Substitutions in a nanobody directed at an N-acetylmuramoyl-L-alanine amidase

The target was the N-acetylmuramoyl-L-alanine amidase of a Caulobacteraceae bacterium, possibly a single domain of that enzyme.

Target sequence: MRQITHLVVHCTATPKNTTIASIRRYWKEALGWKSVGYHKIIEANGNIVQLAPDSAITNGVQGHNSTSLHVCYIGGKDEDDRTIGQRQAIAAVLLGWLQKYPKARICGHRDFAGVTKDCPRFSAEKEYGYLYLTAAGKPPQV

Starting nanobody, numbered sequentially along the chain: QVQLVESGGGLVQAEGSLRLSCLVSGDTFDLAGLGWYRQAPGKQREFVARIYANGRTKYADSVRGRFTISKDNSKKTLYLQMGSLQPEDTAVYYCRLVSLFSYWGQGTQVTVSS

Computed backbone of the complex, before any changes:
Amino acid sequence: MRQITHLVVHCTATPKNTTIASIRRYWKEALGWKSVGYHKIIEANGNIVQLAPDSAITNGVQGHNSTSLHVCYIGGKDEDDRTIGQRQAIAAVLLGWLQKYPKARICGHRDFAGVTKDCPRFSAEKEYGYLYLTAAGKPPQV
Amino acid sequence: QVQLVESGGGLVQAEGSLRLSCLVSGDTFDLAGLGWYRQAPGKQREFVARIYANGRTKYADSVRGRFTISKDNSKKTLYLQMGSLQPEDTAVYYCRLVSLFSYWGQGTQVTVSS
Repeated sequence: MRQITHLVVHCTATPKNTTIASIRRYWKEALGWKSVGYHKIIEANGNIVQLAPDSAITNGVQGHNSTSLHVCYIGGKDEDDRTIGQRQAIAAVLLGWLQKYPKARICGHRDFAGVTKDCPRFSAEKEYGYLYLTAAGKPPQV
Repeated sequence: QVQLVESGGGLVQAEGSLRLSCLVSGDTFDLAGLGWYRQAPGKQREFVARIYANGRTKYADSVRGRFTISKDNSKKTLYLQMGSLQPEDTAVYYCRLVSLFSYWGQGTQVTVSS
């Protein structure tokens, strides 16, 4: 059972209409990956697609993947272009993970030491840090 | 626009060598997957070699040890060094680039005479 310390938000750094199929082809044929980059990926319409179970280690942030869960929105080529649906879907994913891993911390890919890219184009903890209180305010349902 | 231009094909004697080049125009070369495929007359196009963005390589079993794929990021050029050529290596060789989209070159003919 993996200990989860970080809930990491990413962007694909692609146009919004980029397909999951083209991203998977890039991982396989350009990067040579045998697995996926993220546990969940969020399409422009807000649809959440699970690419790997939470128990699996994915290729989201080199050196940190054994203790991380990764959610990614399709977009962020030049700026934070999240749709309203994507903003809401990211919040829903993070909240669900915080309820399971209450000590985990929300961050963006860019927040790890040595990372020079601006992924996910915004401060994940500033944007979603309110969820710590939301998750703490939902005691075990009775 | 991404464009791929192959060169270096031609006629060569068995056991000979050739070096194919693929010049890529566009700004995604360093981050792309690059490869060579070939199509012999009457056959389907088949994988020959691939070089990943991180420099790792993969070869078809039929060419392993005889062919070497490489790239020069500064010249945006993909190479295939072909050694110990045999008549069964005769084919049109195609350069391929994989990024967000997949692109093919026009092909260059390699003919190995006995």

All structures and binding outcomes described here were estimated by computation, and none was measured.

Round 1. The starting design, as the first incumbent, received A32→Y + R96→K. Binder A32, in CDR1, only grazed target A30, while R96, in CDR3, formed a salt bridge with target E29. The binder with this pair was predicted to bind less avidly than the incumbent, which stayed in place. K96 kept the salt bridge, and Y32, despite its bulk, still only grazed A30. The contacts thus left the decline unexplained, and it could not be assigned to either substitution.

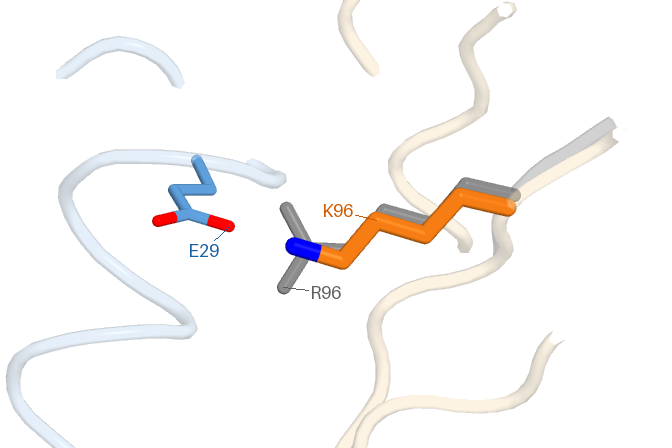
R96→K is shown beside target E29, with the old side chain in gray, the new one in orange and target residues in blue. These views use one predicted model apiece and draw its polar contacts as dashes; the description keeps to bonds found in a majority of the models.

Round 2. Y52→F removed the hydroxyl from a CDR2 tyrosine that packed against target E29, A30, L31 and G32, where a helix gives way to a loop. With this substitution the target was expected to be held about equally tightly, and Y52 was retained. F52 lay against the same residues, which suggested that the ring supplied the useful contact and the hydroxyl added little.

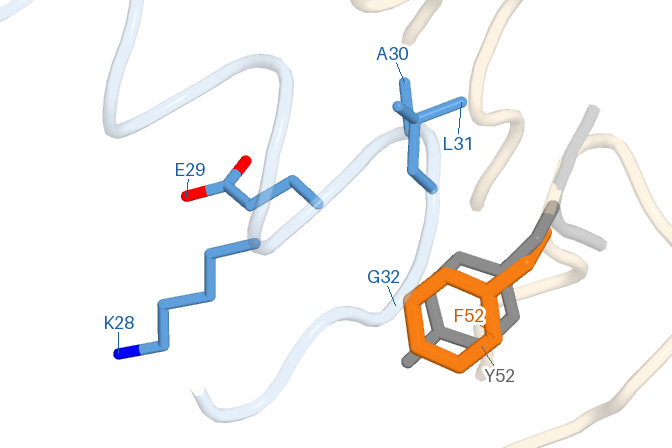
Y52→F is shown with target residues K28 to G32.

Round 3. A32→W + R96→S + L100→I altered CDR1 and CDR3 together. Besides the light touch of A32 on target A30 and the salt bridge from R96 to target E29, this involved L100, which packed on target T14 and hydrogen-bonded through its backbone to target R25. Predicted engagement with the target was severely impaired, and the set was discarded. The variant could not be placed on the target with confidence. Crowding by tryptophan, loss of the charge pair and the different branching of isoleucine were all possible causes.

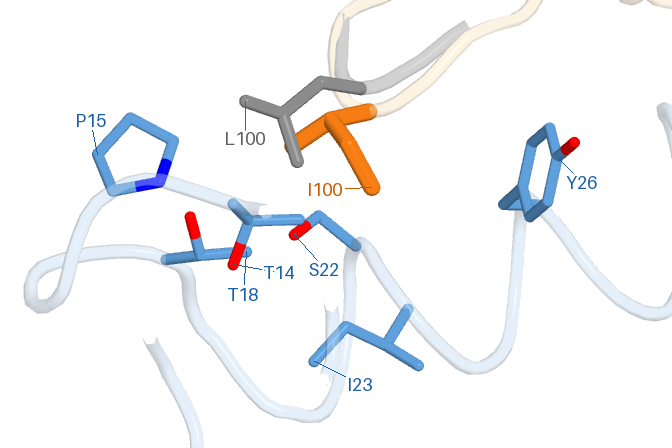
L100→I is shown with target T14, P15, T18, S22, I23 and Y26.

Round 4. R56→N shortened and neutralized a CDR2 residue that lightly brushed target L31 and G32. In the prediction, this rendered the binder neither more nor less potent at binding, and R56 stayed. N56 made no consistent contact with the target, so the arginine's marginal contact appeared to be dispensable.

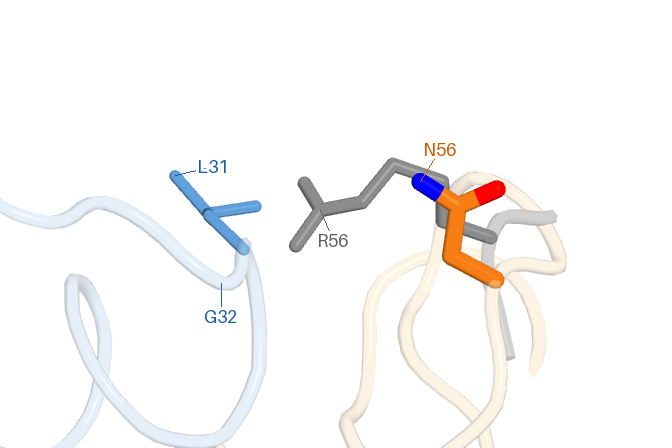
R56→N is shown near target L31 and G32.

Round 5. L31→Y + A53→R + R96→W changed a residue in each CDR. The backbone of binder L31 had hydrogen-bonded to target Y26, A53 had shared a backbone-to-backbone hydrogen bond with target A30, and R96 had paired with target E29. Recognition of the target was predicted to improve, and this variant became the incumbent. Both backbone bonds survived. R53 added a hydrogen bond to Y26 and packed on target L31, as suits a side chain with a long aliphatic stem and a polar tip, while binder V98 gained packing on A30. W96 only grazed E29, so the salt bridge was evidently not essential in this setting. The new contacts of R53 offered a plausible reason for the gain, although no substitution was tested alone.

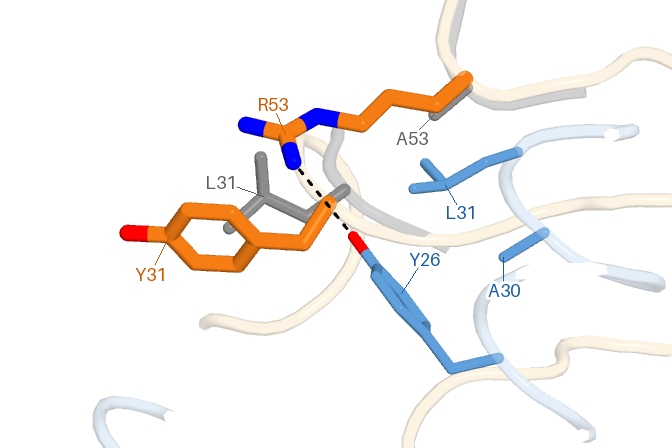
A53→R and L31→Y are shown with target Y26, A30 and L31.

Round 6. R56→H replaced an arginine that, in the new incumbent, hydrogen-bonded to the backbone of target L31 and G32. The binder with histidine was expected to bind about as avidly as the incumbent, and the substitution was not adopted. H56 formed no lasting contact. The arginine's bonds probably contributed little, as is common for flexible polar side chains whose partners can bond to water instead.

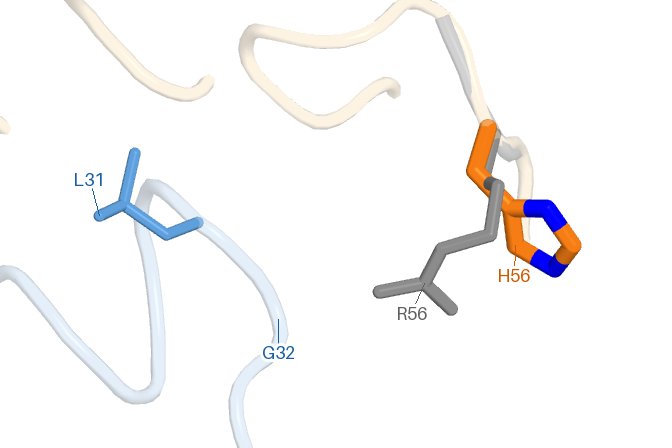
R56→H is shown near target L31 and G32.

Round 7. L100→V shortened the CDR3 leucine, which now packed on target T14 and T18 and kept its backbone bond to target R25. The model indicated that the target would be held more weakly, so L100 remained. V100 only skimmed T14, T18 and S22, and the bond to R25 was gone. Valine, being short and branched close to the backbone, probably could not reach this surface while leaving the loop in position to form that bond.

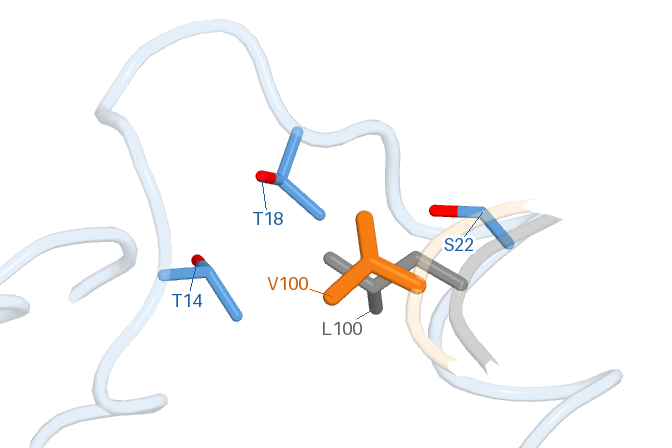
L100→V is shown with target T14, T18 and S22.

Round 8. Y52→Q + R56→S + L100→Y replaced the ring lying on target E29 to G32, the arginine bonded to the backbone of target L31 and G32, and the leucine resting on target T14 and T18. Computed engagement was greatly impaired, and the incumbent stood. No reliable binding arrangement emerged. Since position 56 had tolerated other residues, the changes at 52 and 100 were the likelier causes, though their effects could not be separated.

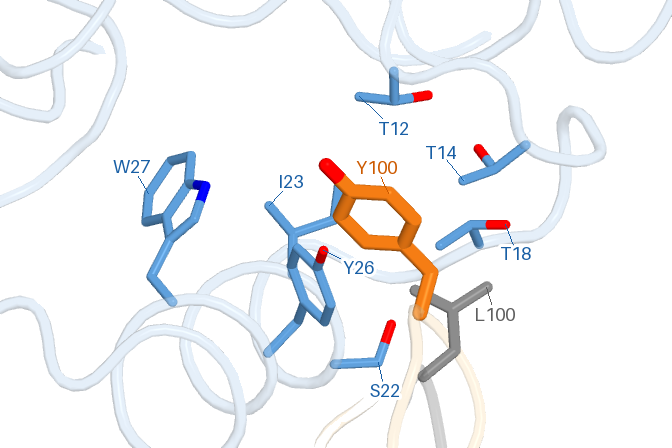
L100→Y is shown with target T12, T14, T18, S22, I23, Y26 and W27.

Round 9. Y52→I exchanged the aromatic ring packed on target E29, A30, L31 and G32 for a branched aliphatic group. This rendered the binder far less potent in predicted binding, and it was rejected. The model gave no trustworthy placement on the target. Set against the tolerance of phenylalanine, the result suggested that hydrophobicity alone was insufficient and that this stretch of the target favored a broad, flat ring.

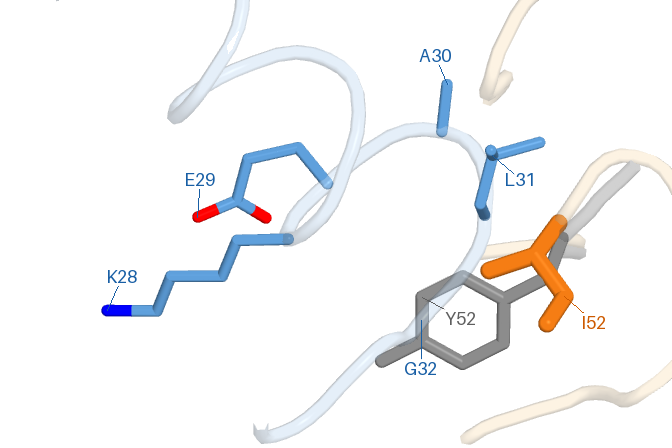
Y52→I is shown with target residues K28 to G32.

Round 10. Y52→H + L100→A put a smaller, more polar ring in place of the tyrosine on target E29 to G32, and a methyl group in place of the leucine on target T14 and T18. Recognition was predicted to deteriorate sharply, and neither change was kept. The position of the binder on the target became uncertain. Both substitutions removed nonpolar surface at sites already found to be sensitive, so either or both could have been responsible.

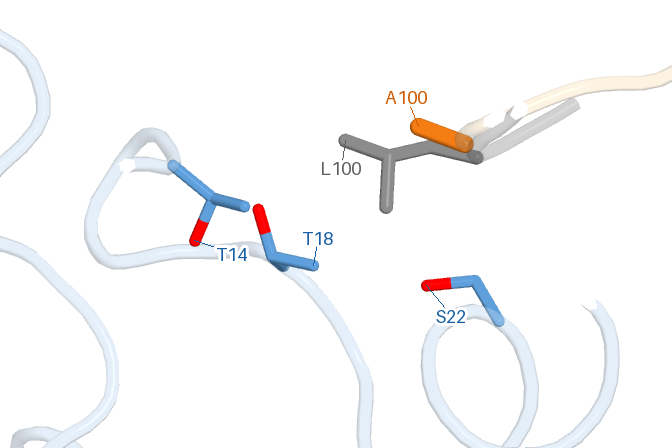
L100→A is shown with target T14, T18 and S22, with the variant laid onto the earlier design's pose.

Round 11. R53→S + R56→F removed two CDR2 arginines. R53 had bonded to target Y26 and A30 and packed on target L31, while R56 had bonded to the backbone of target L31 and G32. The variant was expected to bind much less avidly than the incumbent and was set aside. S53 kept the backbone bond with A30 and made a further hydrogen bond to that residue's backbone, but it reached neither Y26 nor L31. F56 had no steady contact. As losing the contacts of R56 had been harmless before, the loss of R53 was the more probable cause, although a penalty from phenylalanine could not be excluded.

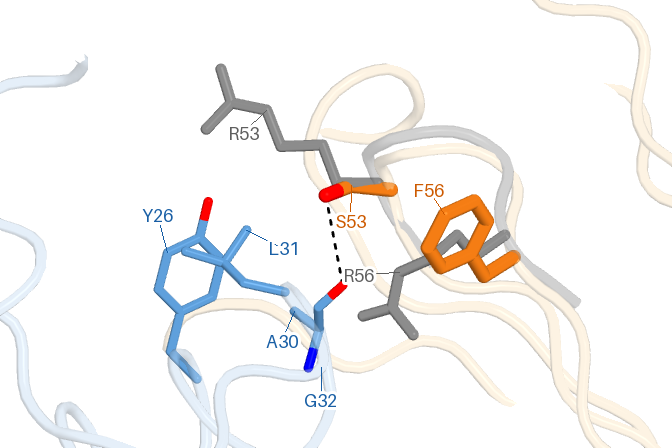
R53→S and R56→F are shown with target Y26, A30, L31 and G32.

Round 12. Y52→N + R53→W + F101→Y changed the neighboring CDR2 residues that together contacted target Y26 and E29 to G32, along with a CDR3 phenylalanine that grazed target R25. The target was predicted to be held far more weakly, leaving the incumbent unchanged. No dependable model of the complex was obtained. Removing the ring at 52 and the arginine at 53 together plausibly undid the CDR2 contact surface, but no individual effect was isolated.

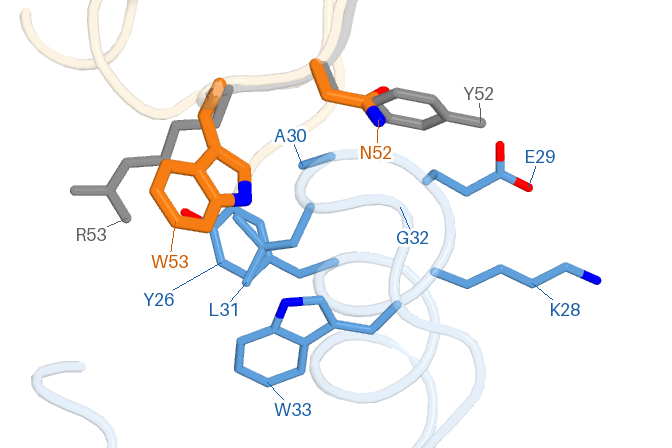
R53→W and Y52→N are shown with target Y26 and K28 to W33, with the variant laid onto the earlier design's pose.

Round 13. Y52→V placed a small branched residue where the tyrosine had spanned target E29 to G32. Modelled engagement was impaired, and the tyrosine was kept. V52 packed on A30 and L31 but no longer on E29 or G32, and new packing of binder L100 on target S22 did not compensate. The reduced coverage again pointed to a need for the ring. The contacts did not explain why valine fared less badly than isoleucine.

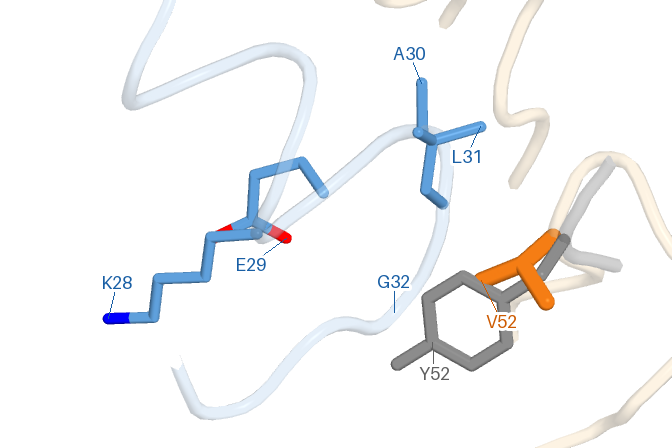
Y52→V is shown with target residues K28 to G32.

Round 14. L100→F introduced a ring in place of the leucine that packed on target T14 and T18. By the prediction, it left the binder about as potent at binding as before, and it was not carried forward. F100 retained the packing on T14 and the backbone bond to R25, while trading T18 for target S22, I23 and Y26. The site apparently had room for a larger nonpolar group, although the wider contact brought no clear benefit.

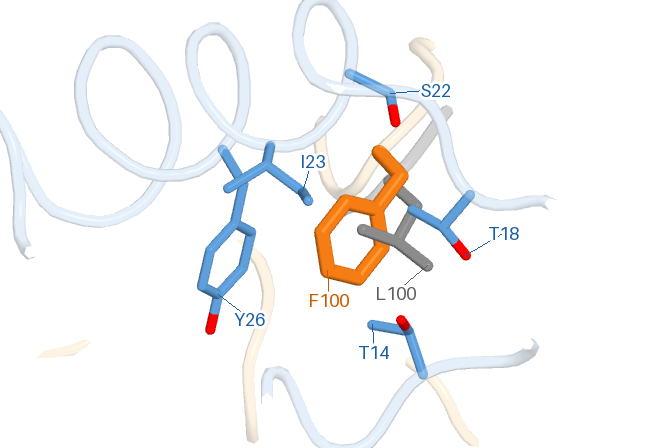
L100→F is shown with target T14, T18, S22, I23 and Y26.

Round 15. Y31→F removed the hydroxyl from the CDR1 residue whose backbone hydrogen-bonded to target Y26. Recognition was expected to continue essentially unaltered, and Y31 stayed. F31 made the same bond, consistent with a main-chain interaction that had also been present with leucine and had no need of the hydroxyl.

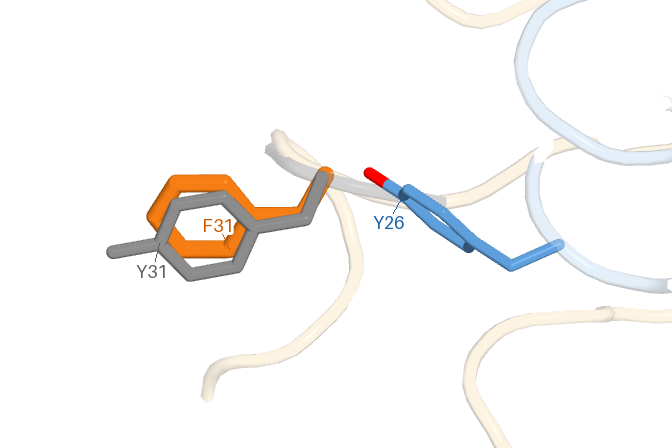
Y31→F is shown beside target Y26.

Round 16. F101→S replaced a bulky CDR3 residue that made only glancing contact with target R25. The binder with serine was predicted to bind more avidly, and it became the incumbent. S101 touched R25 just as lightly, so the contacts did not account for the gain. A small polar residue may have suited a solvent-exposed position or eased the conformation of the loop.

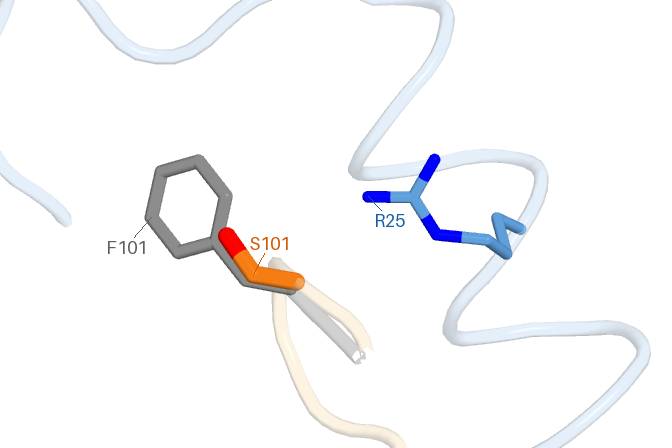
F101→S is shown beside target R25.

Round 17. L100→M + S102→V changed the leucine packed on target T14 and T18 and a CDR3 serine that scarcely reached target R25. With this pair the target was expected to be held more tightly, and both substitutions passed into a new incumbent. M100 kept T14, T18 and the backbone bond to R25 while adding packing on target I23 and Y26. V102 packed on R25, and binder R56 lost its bond to the backbone of target L31. Flexible, unbranched methionine seemed able to combine much of what leucine and phenylalanine had each reached, and valine could offer a nonpolar face to the arginine's stem. Neither could be credited alone.

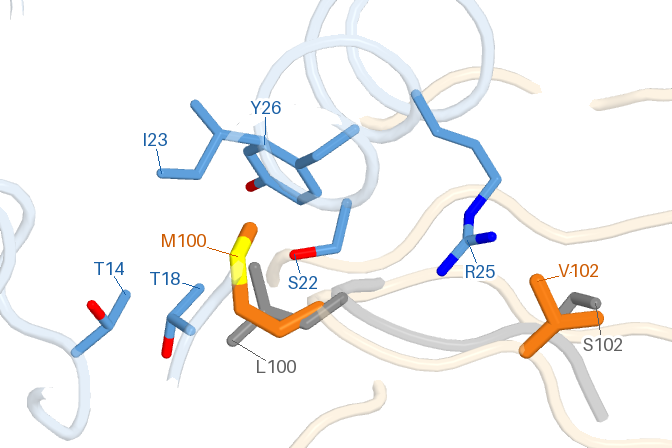
L100→M and S102→V are shown with target T14, T18, S22, I23, R25 and Y26.

Round 18. S99→T added a methyl group to a CDR3 serine that lightly touched target S22 and Y26. Predicted engagement was preserved, and S99 was retained. T99 made the same faint contacts, suggesting that the extra methyl found nothing substantial to pack against.

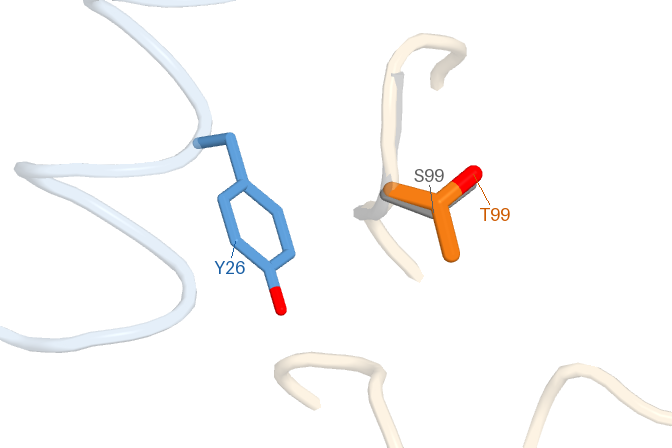
S99→T is shown beside target Y26.

The best design was therefore the incumbent from round 17, carrying L31→Y + A53→R + R96→W + L100→M + F101→S + S102→V. It was predicted to bind far better than the starting nanobody, with a confidently modelled interface in which Y31 also packed on target Y26, and W96 on target E29.

Final sequence: QVQLVESGGGLVQAEGSLRLSCLVSGDTFDYAGLGWYRQAPGKQREFVARIYRNGRTKYADSVRGRFTISKDNSKKTLYLQMGSLQPEDTAVYYCWLVSMSVYWGQGTQVTVSS

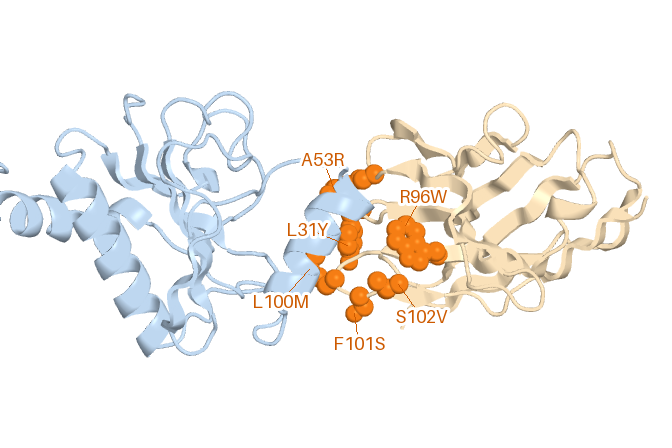
The whole final complex is shown with the target in pale blue, the binder in pale orange and the side chains that differ from the start as orange spheres.

Overall, the predictions favored a binder that covered the target's helical surface from S22 to L31, together with the loop residues T14, T18 and G32. In CDR2, they favored tyrosine or phenylalanine at 52, lying across target E29 to G32, and arginine at 53, reaching target Y26 and L31. In CDR3, they favored a nonpolar side chain with sufficient reach at 100, where leucine and phenylalanine were comparable and methionine did best in partnership with V102. Serine was preferred to phenylalanine at 101. V98 and W96 supplied further packing around target E29, and the final design needed no salt bridge there.

Backbone hydrogen bonds from binder positions 31, 53 and 100 to target Y26, A30 and R25, respectively, persisted through every improvement. The hydroxyls of binder Y31 and Y52, the arginine at 56 and the choice of serine or threonine at 99 mattered little. The predictions argued most directly against branched aliphatic residues at 52 and valine at 100. On the weaker evidence of combined substitutions, they also disfavored small or polar replacements at 52, loss of the arginine at 53 and large aromatic residues at binder position 32.